# Side-chain preferences at the interface between a minibinder and a winged helix-turn-helix regulator

The target is a winged helix-turn-helix transcriptional regulator from the Terrabacteria group, or possibly one domain of it: MDLKLKEIKDAFLLQLYEISKLKMVGYIASFIQGEDAFLLRLYLNNEMNPKQLAEELNITKGRVTALINSLKRKNYINISPNNLDKRSIIISLNDNGKNYLEEKLDVSNKYFDNVFTVLGEEDATNLLNTIKRVLIKIKEASL

The starting design is an 84-residue minibinder: MTEQQKKEKFAYMIEFMAALFVVVESLTFIELYKQAAEKGKEDGDKKAQKKFEKLAKKKEKALKQQAKELARSYKEFMEFLEKN

Folding the sequences together gives this model.
Amino acid sequence: MDLKLKEIKDAFLLQLYEISKLKMVGYIASFIQGEDAFLLRLYLNNEMNPKQLAEELNITKGRVTALINSLKRKNYINISPNNLDKRSIIISLNDNGKNYLEEKLDVSNKYFDNVFTVLGEEDATNLLNTIKRVLIKIKEASL
Amino acid sequence: MTEQQKKEKFAYMIEFMAALFVVVESLTFIELYKQAAEKGKEDGDKKAQKKFEKLAKKKEKALKQQAKELARSYKEFMEFLEKN
């Protein structure tokens, strides 16, 4: 890789680091770990047992138990017996949990709306087109 | 598409975006740590070199699982779009 491309790559990585510090990025990233990820899995799958939650979130059974206890105290989830397996429980969102999660999703959407409003039509179009070209070049390079 | 289906579509998209942000962050830090380790080696600072090599290795281990989560979230998002 030539020296100019290396300098551009280094500058790009520094810019990605600055982007990673944005409140928006941290806010959206909460959906992949912790309580928000737990609630999101229930939102998308309706009902889950603790084994499924541990597997899909890639966390320990002890961590699942801690999350269940925390979210039950917050009144975001319901716990019921599994009619097909009496030794297990079924976990689902209640209305409070659904409303909490949907509000966070709405805030996430507003972040995207605000970014594109600030960019304006010209910059937003240029960004979209650059991303499209990147995807084409990556496909052509078999990356 | 119903209002509920629109909310679910956005939720799948946001999960995918969250997984993507985490992978991109890990890739960025791995490269920065490797550059810092190489600088430490060039400067003869073995303590700095070993520190950043260890940090890069830790992020590489995390990246493996993060990539699996990204692939799963992408698959789920695409399956929702095909069904709805």

The site is almost entirely helical. The binder's first helix lies across hydrophobic target residues, including I28, F31, I32, L40, L44 and L105, and continues toward L13, L16 and Y17. Its second helix meets target R41, E56 and N58. All structures and binding outcomes here are computed, not measured. Each round mutates the best design so far, called the template, and is judged against it.

## Round 1: E25K

The binder bearing E25K is predicted to outperform the starting design. In the first helix, binder E25 only grazes target S20, whereas lysine packs against it, perhaps because its longer side chain reaches farther. E25K enters the template.

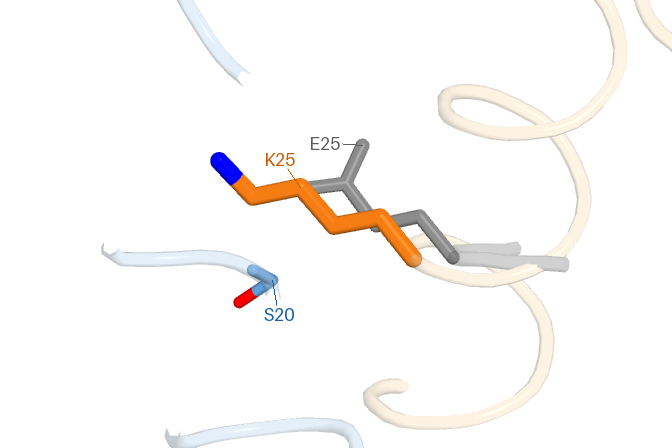
E25K beside target S20, with the old side chain in gray, the new one in orange and the target residue in blue. Throughout, dashed lines are the polar contacts of just the one model drawn; a bond that most other predictions lack is treated as absent in the text.

## Round 2: F10R

Computed binding for F10R is essentially unaltered. Binder F10 rests on target L105, S108 and N109. Arginine keeps only N109 of these but forms a salt bridge with target D106, while binder A18 loses target F31. The new charge pair seems to offset the lost packing, and the template keeps F10.

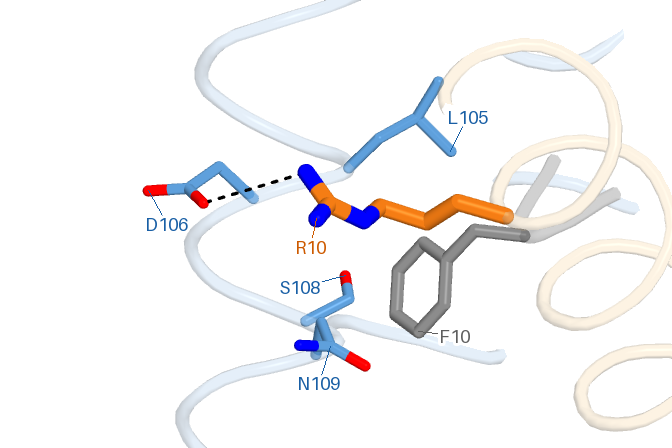
F10R with target L105, D106, S108 and N109.

## Round 3: I14F, F21W and L32F

According to the prediction, I14F, F21W and L32F make the binder far worse at holding the target. In the template, these positions touch target F31 and L105, V25 and I28, and Y17, respectively. The variant cannot be placed reliably and is discarded. Larger side chains may overfill the interface, but no single mutation can be blamed.

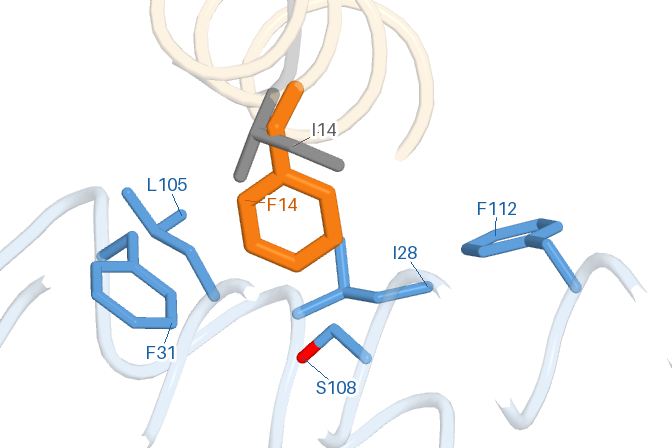
I14F with target I28, F31, L105, S108 and F112.

## Round 4: A11V

In our computational screen, A11V is predicted to weaken binding. Valine keeps alanine's contacts with target Y43 and L105 and adds L40 and L44, yet binder F10 loses target S108 and binder Q65 loses target N58. The branched side chain may wedge the proteins apart, trading local contacts for others elsewhere. A11 stays.

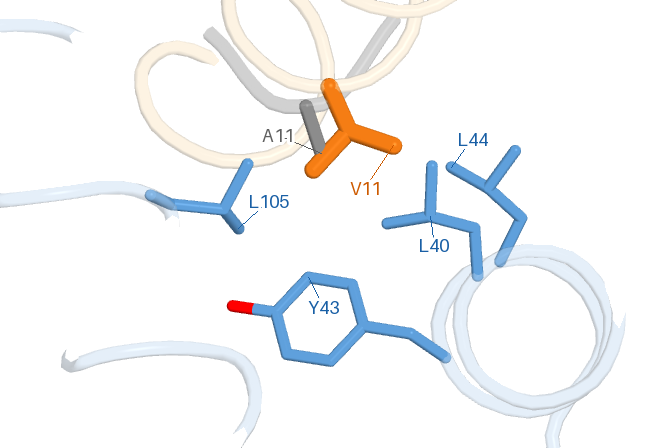
A11V with target L40, Y43, L44 and L105.

## Round 5: Y12Q, K25Q and R72K

The binder bearing Y12Q, K25Q and R72K is predicted to fall far below the template. Beforehand, binder Y12 lies on target L44, binder K25 on target S20, and binder R72 near the like charge of target R41. The variant has no dependable bound structure, so contacts cannot explain the loss. None of the set is kept.

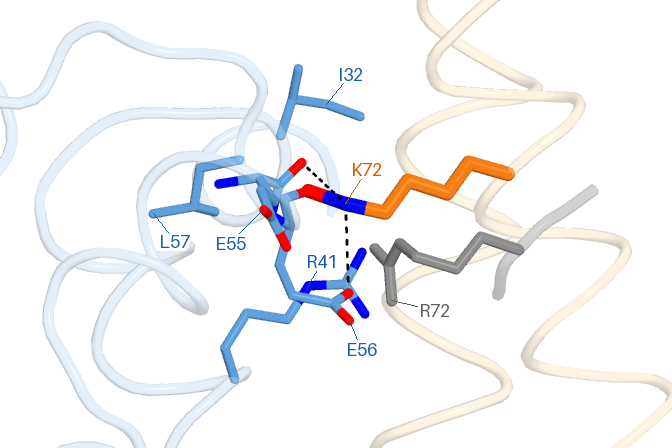
R72K with target I32, R41, E55, E56 and L57.

## Round 6: A11K, A18I and E31Q

Computed binding for A11K, A18I and E31Q is much weaker. Binder A11 faces target Y43 and L105, binder A18 nestles among target I28, A29, F31 and I32, and binder E31 lies near the similarly charged target D10. Enlarging both alanines plausibly outweighs any relief of repulsion, although the variant's position is too uncertain to confirm this. The template stands.

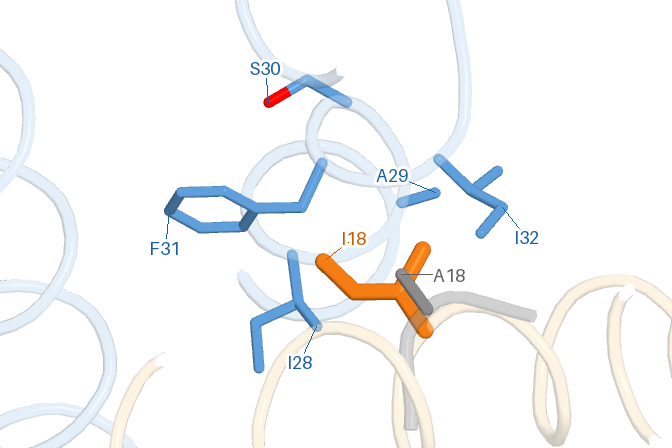
A18I laid onto the template's pose, with target I28, A29, S30, F31 and I32.

## Round 7: A18H, A19Y and L32I

According to the prediction, A18H, A19Y and L32I leave the binder far less able to hold the target. Rings replace two alanines that touch target I32, and the residue against target Y17 changes its branching. No credible complex emerges, and the set is dropped. Crowding is a possible cause, though the mutations are not separated.

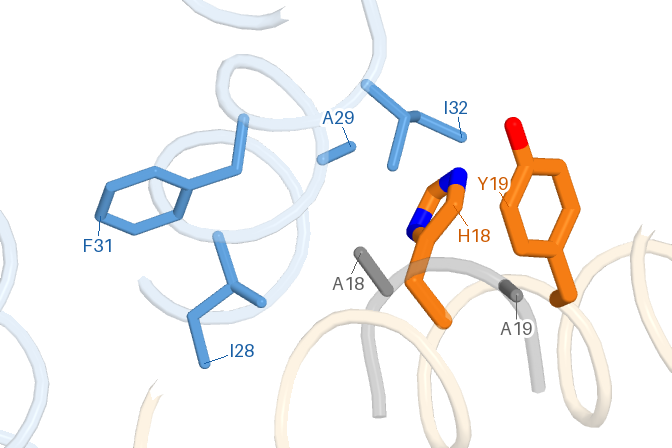
A18H and A19Y with target I28, A29, F31 and I32.

## Round 8: K7Y

Our screen predicts that K7Y weakens binding. Tyrosine gives up lysine's salt bridge with target E102, instead packing against target Y43, E102, L105 and D106 and hydrogen bonding to D106. Binder A11 and E15 gain contacts, but A11 and I14 lose target L105, and binder A18 loses target I28. The helix appears to settle less favorably, and K7 is retained.

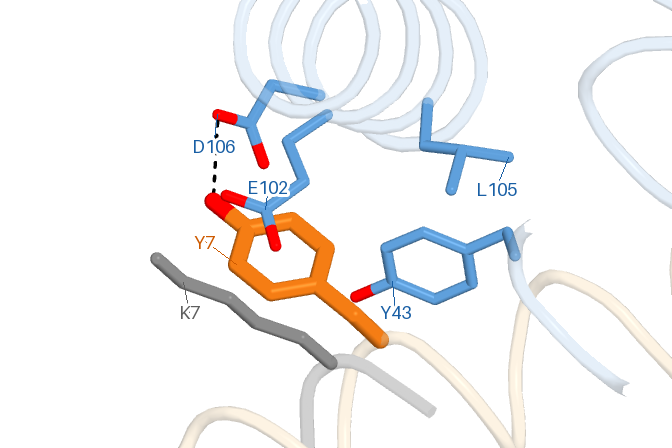
K7Y with target Y43, E102, L105 and D106.

## Round 9: Y12W, V24T and L32M

The binder bearing Y12W, V24T and L32M is predicted to underperform the template by a wide margin. The original residues meet target L44, L16 and Y17, respectively. The mutations add bulk, polarity and flexibility at these contacts, but without a trustworthy model of the complex the cause remains open. The template is unchanged.

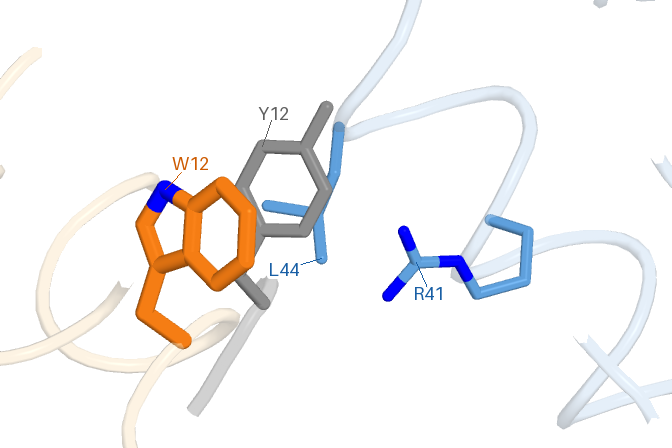
Y12W with target R41 and L44.

## Round 10: Y12V

Computed binding for Y12V is weaker. Valine still touches target L44, and binder R72 gains a hydrogen bond to the backbone of target E56, but binder F10 and Q65 part from target S108 and N58, respectively. A short, branched side chain may cover L44 less well. Y12 remains.

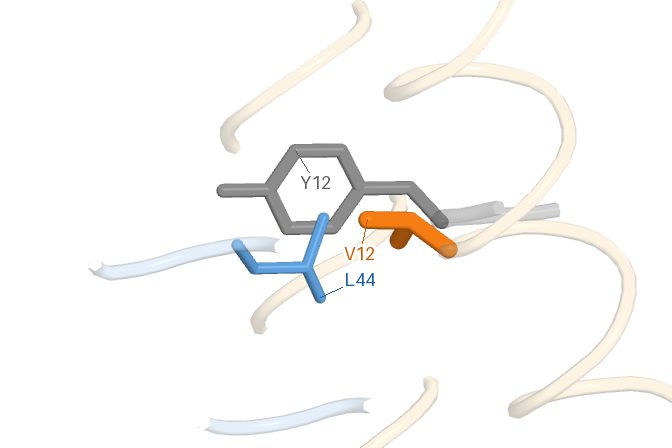
Y12V with target L44.

## Round 11: V24P

According to the prediction, V24P makes the binder worse at holding the target. Proline preserves the contact with target L16, but binder A18, A19 and F21 lose target F31, I32 and I28, respectively. Proline cannot donate a backbone hydrogen bond and probably distorts the preceding turns of the helix. The mutation is rejected.

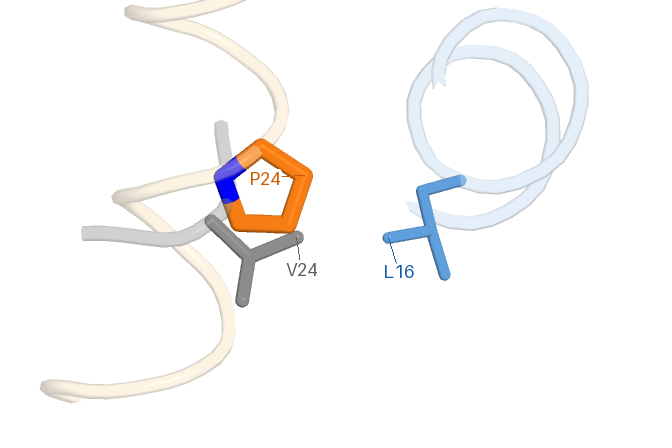
V24P with target L16.

## Round 12: Y12R, E15W and R72K

In our computational screen, Y12R, E15W and R72K together are predicted to strengthen binding. Binder R12 keeps the contact with target L44. At position 15, tryptophan gives up glutamate's salt bridge with target R41 but spreads over target L40, R41 and L44. In the second helix, K72 pairs with target E56, whereas R72 sat near the positive target R41, which now pairs with binder E69.

Broader packing and better charge pairing seem to outweigh the contacts that binder F10, A11 and A18 lose with target S108, L105 and A29, respectively. The credit belongs to the set, and all three mutations enter the template.

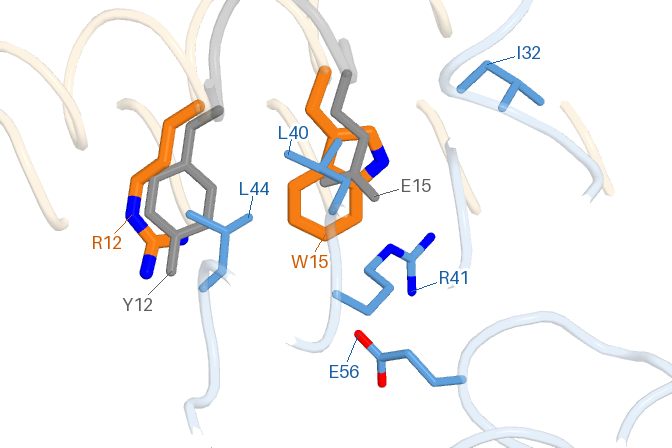
E15W and Y12R with target I32, L40, R41, L44 and E56.

## Round 13: R12S, A19W and K25N

The binder bearing R12S, A19W and K25N is predicted to underperform the template. Serine still meets target L44, and tryptophan packs against target I32, which A19 only brushes, but asparagine lets go of target S20. Among other shifts, binder W15 trades target L44 for F31, binder Q4 gains a hydrogen bond to target K98, and binder Q35 loses one to target D10. These mixed changes single out no cause, and the set is not kept.

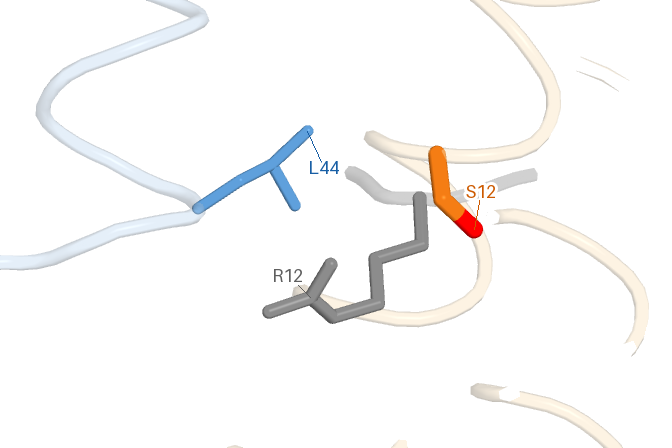
R12S with target L44.

## Round 14: A18Y

Computed binding for A18Y is far weaker. Alanine touches target I28 and I32, while tyrosine keeps only I32. Binder I14, F21 and T28 also lose target S108, V25 and Y17, respectively, suggesting that the ring props up a long stretch of the helix. This isolated mutation agrees with the large predicted losses for the sets containing A18I and A18H. A18 stays.

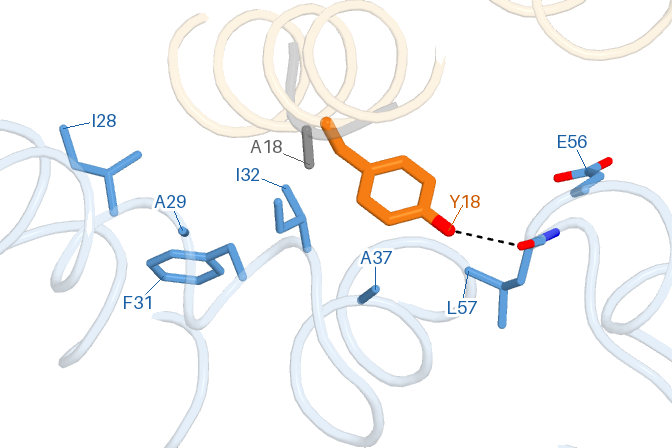
A18Y with target I28, A29, F31, I32, A37, E56 and L57.

## Round 15: F10R

According to the prediction, F10R now makes the binder better at holding the target. Arginine keeps the contact with target N109, packs against target D106 and forms a salt bridge with it, while binder E69 gains target I32. In round 2, phenylalanine also had target L105 and S108 to lose. Here it touches only N109, so the same salt bridge probably costs less. F10R joins the template.

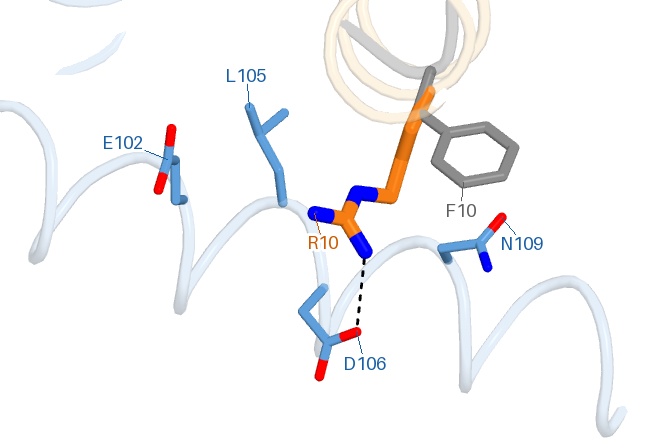
F10R with target E102, L105, D106 and N109.

## Round 16: V24I

Our screen predicts that V24I leaves binding about the same. Both side chains rest on target L16, and the extra carbon finds no new partner. The template keeps V24.

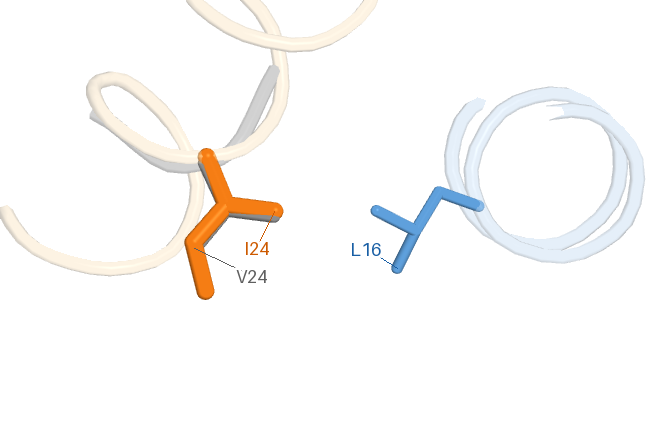
V24I with target L16.

## Round 17: E3K

The binder bearing E3K is predicted to perform like the template. Near the start of the first helix, neither residue makes lasting contact with the target, which likely explains why reversing the charge matters little. E3 is retained.

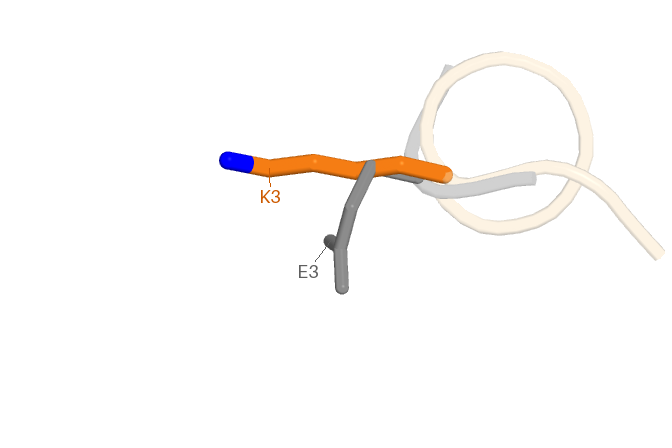
E3K, with no target residue close enough to be drawn.

## Round 18: I14L

Computed binding for I14L is weaker. Isoleucine spans target F31, L105 and S108, whereas leucine loses F31. Since the two are the same size, the position of the branch appears to matter. I14 stays.

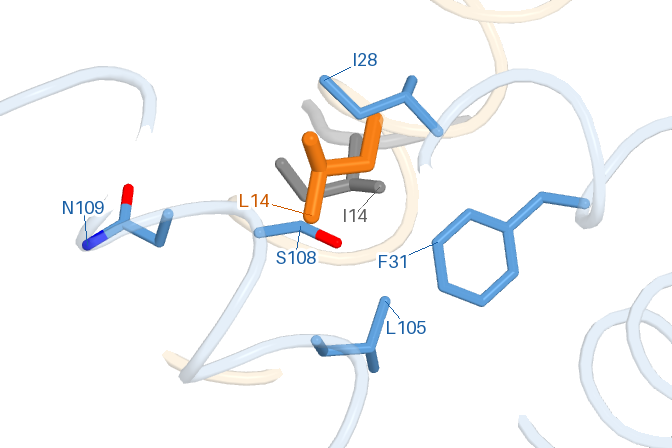
I14L with target I28, F31, L105, S108 and N109.

## The resulting design and the preferences of the site

The best design is the template from round 15, carrying F10R, Y12R, E15W, E25K and R72K. Its interface is modelled with confidence, and it is predicted to bind far better than the starting design.

Its sequence is: MTEQQKKEKRARMIWFMAALFVVVKSLTFIELYKQAAEKGKEDGDKKAQKKFEKLAKKKEKALKQQAKELAKSYKEFMEFLEKN

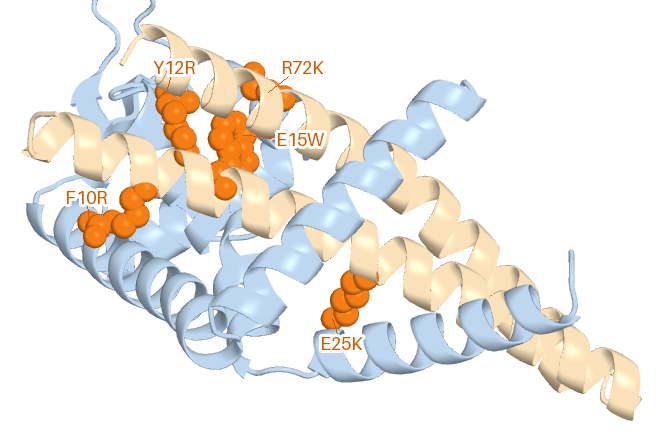
The whole final complex, with the target in pale blue, the binder in pale orange and side chains that differ from the start as orange spheres.

The predictions favor an unbroken first helix with a closely fitted hydrophobic face. Alanine suits binder position 11, against target Y43 and L105, and especially position 18, against target I28 and I32. Isoleucine is preferred to leucine at position 14. Binder F21 covers target V25 and I28, and either valine or isoleucine at position 24 serves against target L16.

Around this face, the predictions favor long, positive side chains: binder K7 opposite target E102, binder K25 against target S20 and, depending on the surrounding sequence, binder R10 opposite target D106. Binder R12, W15 and K72 are supported as a group, covering target L40, R41 and L44 and pairing with target E56, while binder E69 pairs with target R41.

The models argue against extra bulk at binder positions 11 and 18, tyrosine at 7, valine at 12 and proline at 24. They also disfavor mutations that win local contacts at the expense of the fit along the rest of the helix.